Q: An arginine stands out at the very start of the target chain, in a site otherwise rich in hydrophobic residues. The target is a 2-oxoacid:acceptor oxidoreductase family protein from Thermodesulfobacteriota, possibly a single domain of it, and the binder is a 74-residue minibinder.

Target: MRKRTRLVFSGSGGQGVITAAIILAEAAVIHEGLNATQAQSYGAAARGGATRSDIIISSEEINFPGVTQPNILVCLTQEAYNSFSPIIRPGGTLLTDSRYVQQ

Starting binder: QNLEQVAVIGLLDAKISKINDVSPKDIQENIEDAEKFIKILDGAIADSDKLTKQELKDVKNLKEIFIRMRDVLQ

Folding the sequences together gives this model.
């Protein structure tokens, strides 16, 4: 198991992707005693309608909450995929909703 | 929009990002990530007295994302 996993949930505007990140981070702390951080990102892509939430789950202390190259990247809309798919870590897992996202 | 959008997405497509050939070790580590998050979310489901009805639904839907990830990668 990795010492540190970096996730990004991304999709359309609204609370869904942010709420998902909060629930996962809280569950990791409460039920597994891990360290977790969650942060929202509102960069230029968010202004274009894509919402993003960053999560770090770690067995070690987390000193910086931002995610630059996620191990797991979830893109639920074409806009999120177009904006964020390039940031994925080499060898990481990209998850897309095939109903809405063409690669 | 809420976690219902995440939960209704039943057809997640999972791919491993590659620069070169993807090793079996990379695939196995990604499966282990999914299994870790399934376990974490199972803990929250088992302790559902602390969750609202909507929060429990959201946890179950989030778990389905990681189940799909594991299944596609195997």
């Amino acid at each position: 198991m990795r010492k540190r996993t970096r996730l990004v949930f991304s999709g359309s505007g609204g609370q869904g992707v942010i709420t998902a990140a909060i629930i996962l981070a809280e569950a990791a702390v409460i039920h597994e005693g891990l360290n977790a951080t969650q942060a929202q990102s509102y960069g230029a892509a968010a202004r274009g309608g894509a919402t993003r939430s960053d999560i770090i789950i770690s067995s070690e202390e987390i000193n910086f909450p931002g995610v630059t190259q996620p191990n797991i990247l979830v893109c639920l809309t074409q806009e999120a995929y177009n904006s964020f798919s390039p940031i994925i870590r080499p060898g990481g897992t990209l998850l897309t909703d095939s109903r809405y996202v063409q690669q | 929009q809420n976690l219902e959008q995440v939960a209704v997405i039943g057809l997640l497509d999972a791919k491993i990002s590659k620069i070169n050939d993807v090793s079996p070790k990379d695939i196995q580590e990604n499966i282990e990530d999914a299994e870790k998050f399934i376990k974490i979310l199972d803990g929250a489901i088992a302790d559902s007295d602390k969750l609202t009805k909507q929060e429990l639904k959201d946890v179950k839907n989030l778990k389905e994302i990681f189940i799909r990830m594991r299944d596609v990668l195997q």

How do they fit together?

A: The target's Arg2 meets acidic residues on binder helix 2. Binder helices 2 and 3 cover a hydrophobic patch around target Leu7, Leu24 and Ile72, while a binder strand pairs with target Leu94 to Thr96. All structures and outcomes here are model predictions, untested by experiment.

Q: Would you expect Q1G to loosen the binder's hold?

A: No, the predicted hold is about the same. The binder's first residue only grazes target Ser12 as glutamine, and Gly13 and Gly14 as glycine, so there seems little to lose.

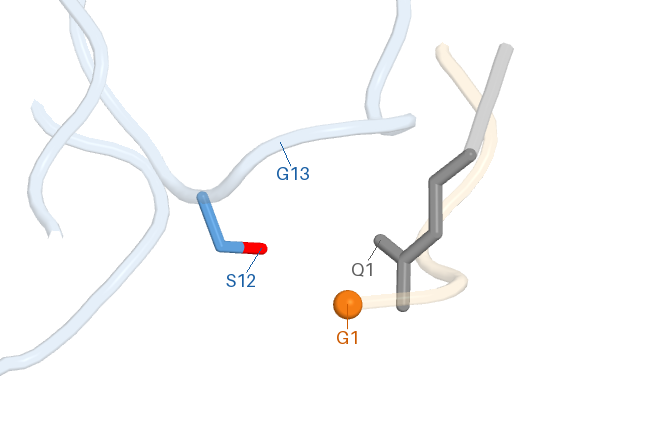
Q1G near target Ser12 and Gly13, with the old side chain gray, the new one orange and target residues blue. Dashes in these pictures mark polar contacts in a single prediction; the text counts only contacts that most of the models share.

Q: Before I order N2L, does it hurt binding?

A: No, it is predicted to be essentially neutral. Asn2, in binder helix 1, brushes target Gly16, and leucine finds no lasting partner.

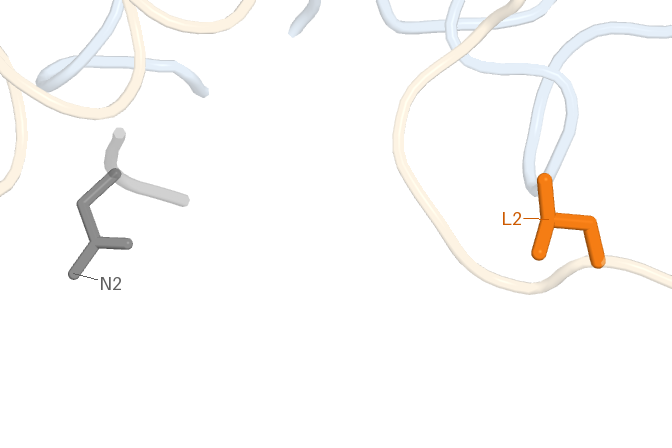
N2L, with no target residue close enough to draw.

Q: Is it correct that K15W outperforms the running best?

A: No, predicted binding is on par. Both residues hydrogen-bond from the binder strand to target Leu94, backbone to backbone, and touch Gln103. Tryptophan also leans on Leu94, but binder Ala14 and Ile19 lose contacts, possibly cancelling any gain.

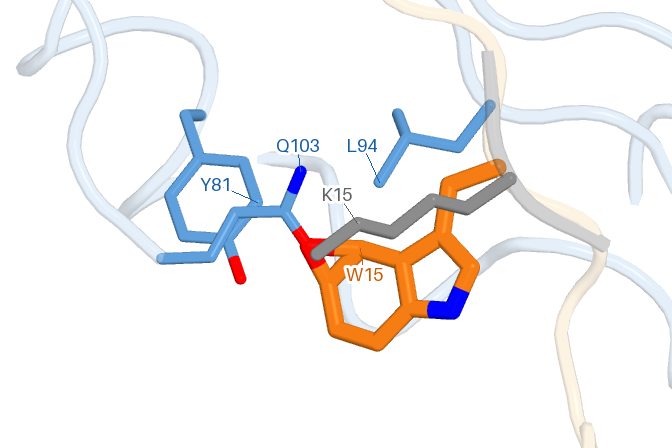
K15W with target Tyr81, Leu94 and Gln103.

Q: Does K36F strengthen the binder's hold?

A: No, modelled binding stays roughly where it was. Lys36, in binder helix 2, hydrogen-bonds to target Thr5, whereas phenylalanine rests against target Glu32, Leu34 and Ile57. It looks like an even trade of polar for nonpolar contact.

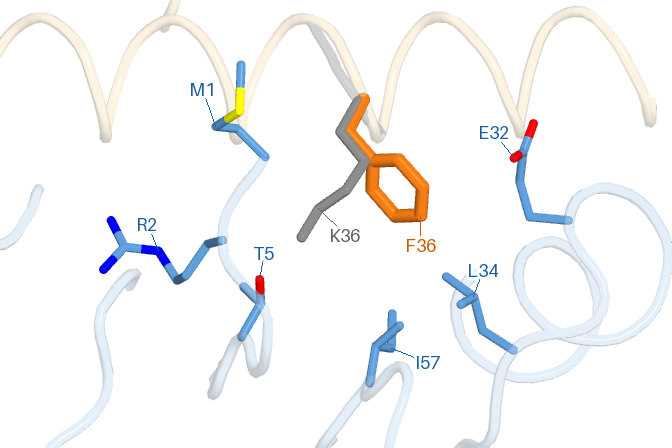
K36F with target Thr5, Glu32, Leu34 and Ile57.

Q: Would the E29A variant bind better or worse than the running best?

A: Neither; the prediction is about the same. Glu29, in binder helix 2, forms a salt bridge with target Arg2, and alanine keeps a hydrogen bond to it through the backbone. Binder Asp33 also pairs with Arg2, which may make the glutamate dispensable.

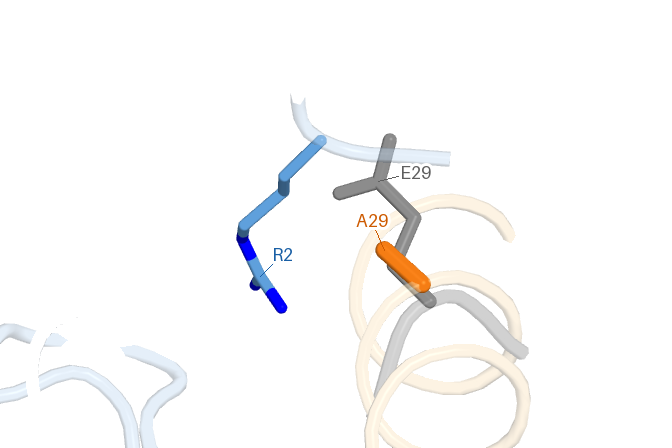
E29A beside target Arg2.

Q: Would you expect I65L to loosen the hold?

A: No, the computed hold is essentially unchanged. Ile65, in binder helix 3, has no consistent target partner. Leucine reaches target Leu95, a sensible hydrophobic match, but apparently too modest to matter.

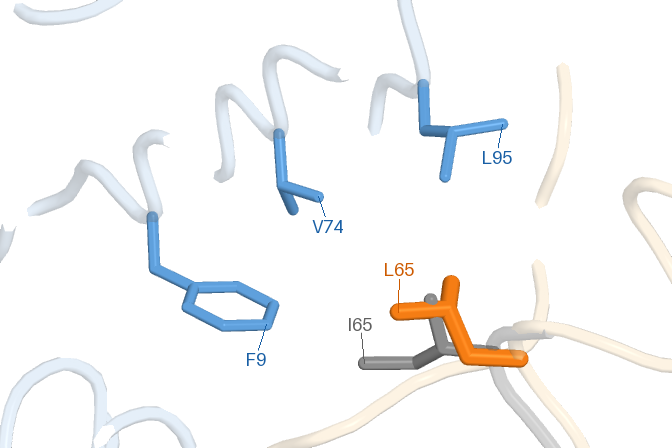
I65L with target Phe9, Val74 and Leu95.

Q: Before F37W goes on the order sheet, does it hurt binding?

A: No, it is modelled as roughly neutral. Phe37, in binder helix 2, nestles among target Thr5, Leu7, Leu24, Ile57 and Ile72. Tryptophan gives up Thr5 and Ile72, and the binder shifts, bringing helix 3 into new contact with target Phe9 and Ile23. The larger ring seems to be accommodated without profit.

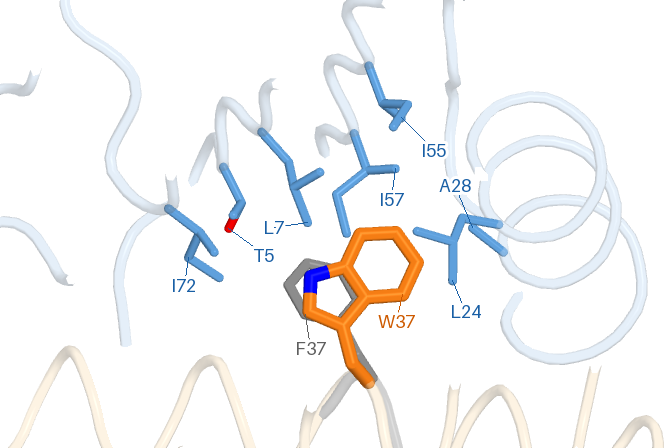
F37W with target Thr5, Leu7, Leu24, Ile57 and Ile72.

Q: Is it correct to say that M69L outperforms the running best?

A: No, it is predicted to underperform. Met69, in binder helix 3, lies against target Ile72, Thr93 and Leu95, and leucine retains only Thr93. The binder moves, and its hydrogen bonds to target Thr96 and Ser98 are disturbed. Methionine's long, flexible chain probably reaches where a branched one cannot.

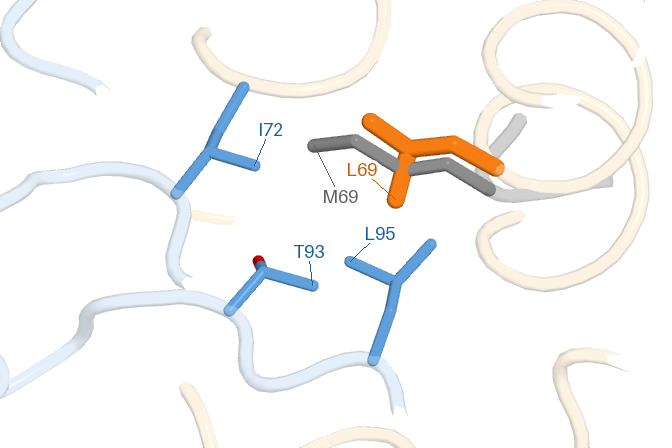
M69L with target Ile72, Thr93 and Leu95.

Q: Does K36L strengthen the hold?

A: No, predicted binding stays about level. Leucine exchanges the hydrogen bond to target Thr5 for contact with Met1 and Leu34, while binder Asp13 loses its backbone bond to target Thr96. Lysine, phenylalanine and leucine fare alike, suggesting a permissive position.

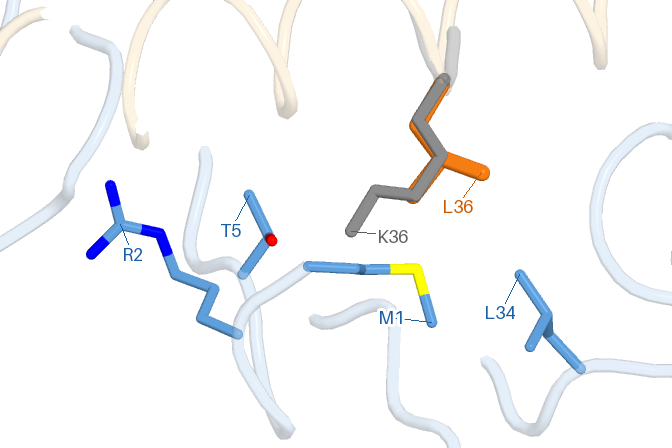
K36L with target Met1, Arg2, Thr5 and Leu34.

Q: Would the F66V variant bind better or worse?

A: Neither, according to the prediction. Phe66, in binder helix 3, touches target Leu7 and Leu24, and the smaller valine reaches neither. Binder Ile40 now meets Leu24, which may compensate.

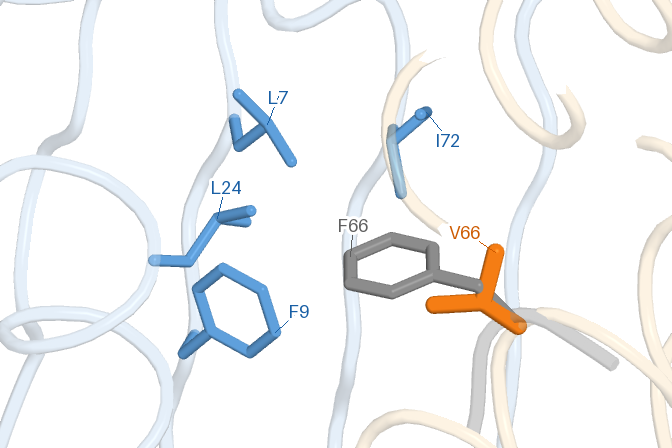
F66V with target Leu7, Phe9, Leu24 and Ile72.

Q: Would you expect D47S to loosen the hold?

A: No, the modelled hold is much the same. Asp47, in binder helix 2, rests against target His31 without a salt bridge, and serine only skims it. That contact appears to contribute little.

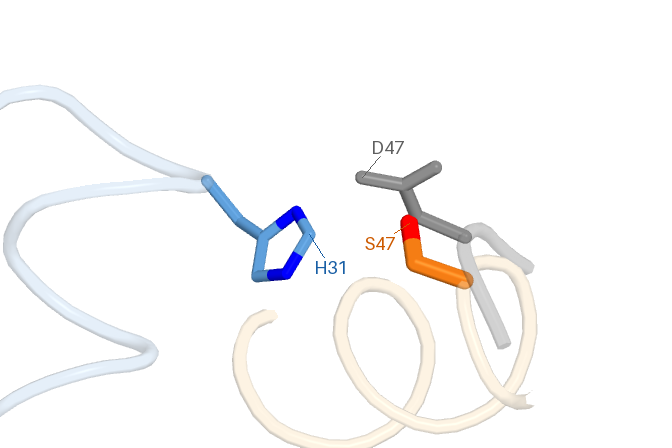
D47S beside target His31.

Q: Before I order E29D, does it hurt binding?

A: No, it is predicted to help, and this variant becomes the running best. Aspartate keeps the salt bridge to target Arg2 on a shorter side chain. Binder Glu32 gains a hydrogen bond to the backbone of target Met1, binder Asp33 settles against target Thr5, and binder Ile40 reaches target Leu24. The shorter acid may seat helix 2 more snugly, but those same contacts appear with the neutral F66V, so they do not fully explain the gain.

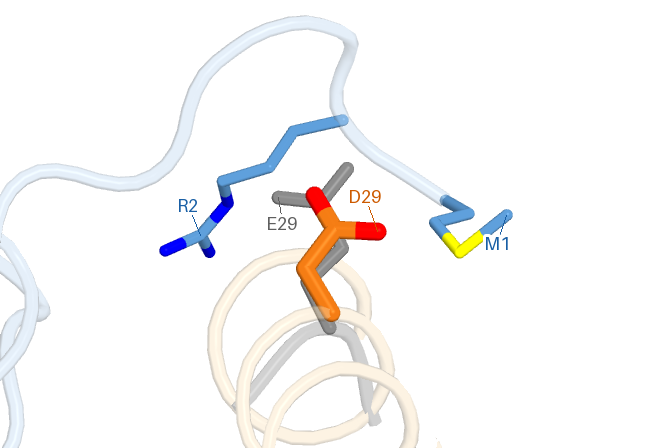
E29D with target Met1 and Arg2.

Q: Is it correct that I40V outperforms the running best, which now carries Asp29?

A: No, its predicted binding is weaker. Ile40, in binder helix 2, spans target Leu24, Ala27, Ala28 and Glu32. Valine, one carbon smaller, falls short of Leu24, and binder Leu51 loses target Ile23. The extra carbon probably helps fill the space against the target helix.

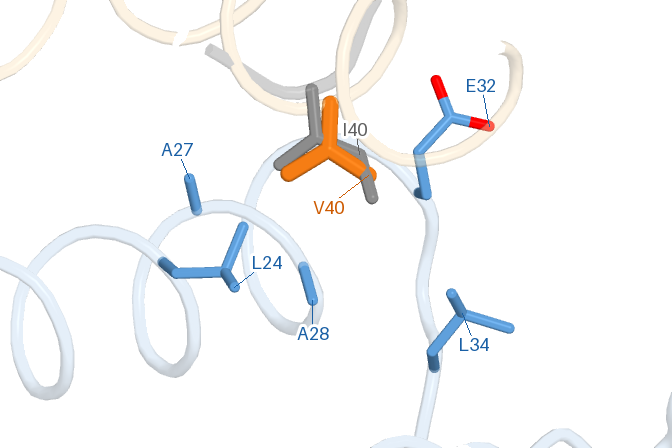
I40V with target Leu24, Ala27, Ala28 and Glu32.

Q: Does D13V strengthen the hold?

A: Yes, it strengthens predicted binding, and it joins E29D in the running best. Both residues sit on the binder strand against target Ser98. Valine also restores the backbone hydrogen bond to target Thr96, present at the start but missing after E29D. Its side chain cannot make that bond, but beta-branched residues favor strands far more than aspartate does, so it plausibly steadies the pairing.

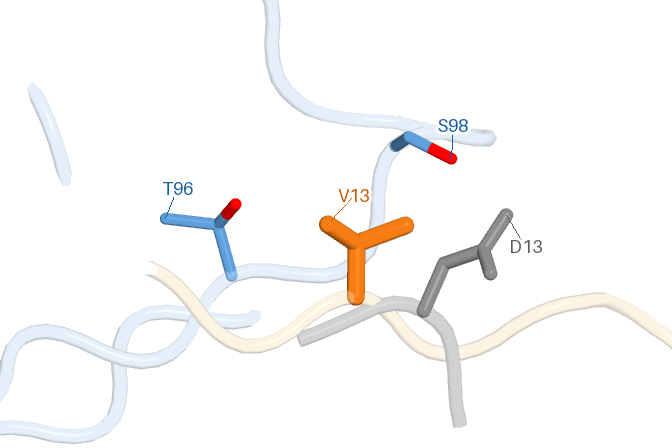
D13V with target Thr96 and Ser98.

Q: Would the A44S variant bind better or worse than the running best?

A: Worse, in the model. Alanine and serine at this spot in binder helix 2 both lightly touch target Ile23, Ala27 and His31, but with serine, binder Gly43 loses its backbone hydrogen bond to His31. A hydroxyl may suit these largely nonpolar surroundings poorly, and serine also favors helices less.

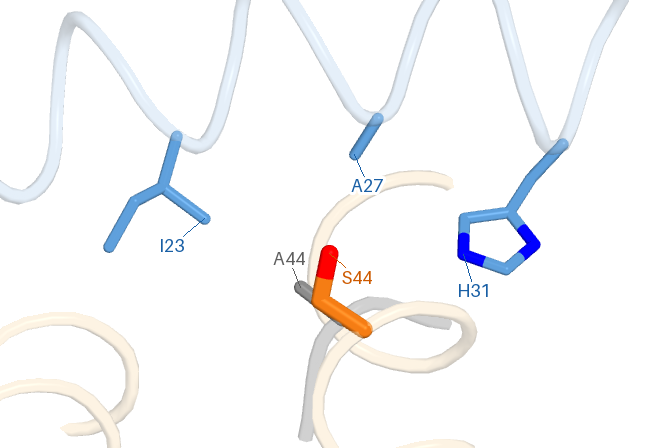
A44S with target Ile23, Ala27 and His31.

Q: Would you expect L41V to loosen the hold?

A: Yes, it is predicted to loosen. Leu41, in binder helix 2, presses against target Leu24, which valine hardly reaches. Binder Phe66 also loses target Ile72, and binder Asp33 eases away from target Thr5. A shorter side chain, less suited to a helix, likely leaves the hydrophobic center underfilled.

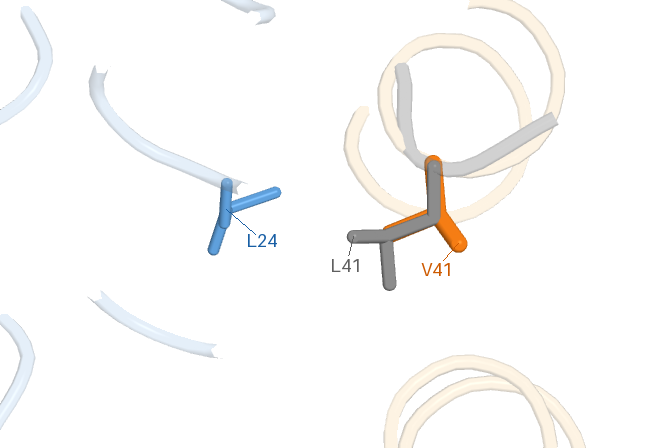
L41V beside target Leu24.

Q: Before I order I16V, does it hurt binding?

A: No, the computed effect is essentially neutral, so the running best stays. Ile16, on the binder strand, skims target Gly92 and Leu94, while valine sits against Gly91, and binder Lys15 gains a hydrogen bond to target Gln103. Both residues suit a strand, which may be what counts here.

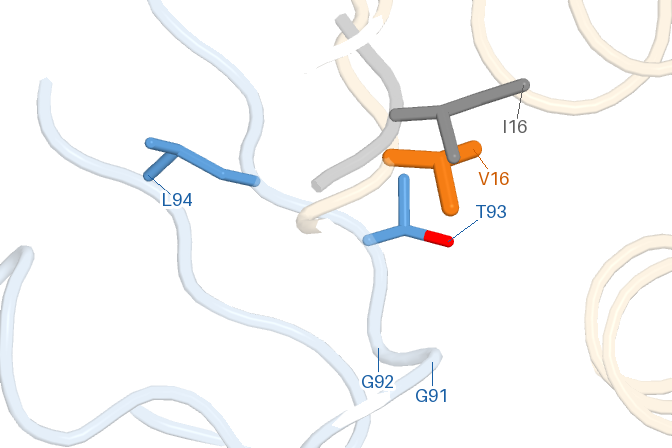
I16V with target Gly91, Gly92, Thr93 and Leu94.

Q: Which design comes out best overall?

A: The one carrying D13V and E29D. It is predicted to bind better than the starting binder, with a confidently modelled interface.

Final binder: QNLEQVAVIGLLVAKISKINDVSPKDIQDNIEDAEKFIKILDGAIADSDKLTKQELKDVKNLKEIFIRMRDVLQ

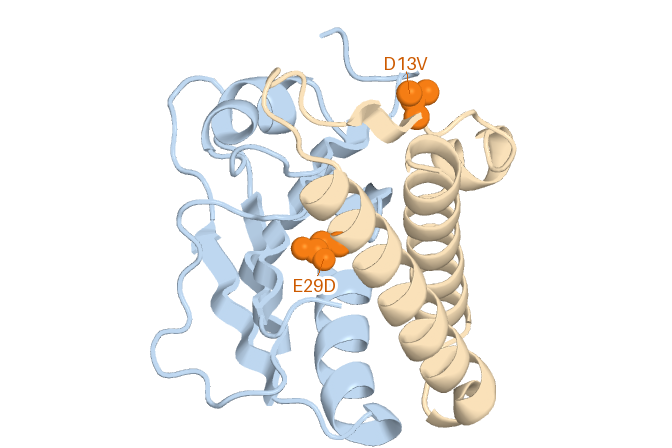
The final complex, with the target pale blue, the binder pale orange and the changed side chains as orange spheres.

Q: What does this target want from a binder?

A: The predictions favor a well-filled hydrophobic center. Binder Ile40 and Leu41 need enough length to reach target Leu24, and Met69 needs the reach to span target Ile72, Thr93 and Leu95. Binder Phe37 covers target Leu7, Leu24, Ile57 and Ile72, and tryptophan there adds nothing. Position 44 prefers alanine to serine beside the target helix.

Around that center, they favor a strand-forming valine at binder position 13, pairing with target Thr96 while the Lys15 backbone pairs with target Leu94. Target Arg2 is best met by aspartate at position 29, alongside binder Asn30 and Asp33. In the final model Asp33 holds the salt bridge and Asp29 simply lies against the arginine, so fit may matter as much as charge.

Binder positions 1, 2, 15, 16, 36, 47, 65 and 66 tolerate the substitutions tried, and an added hydrophobic contact does not by itself improve predicted binding. The changes to avoid are valine at 40 or 41, serine at 44 and leucine at 69.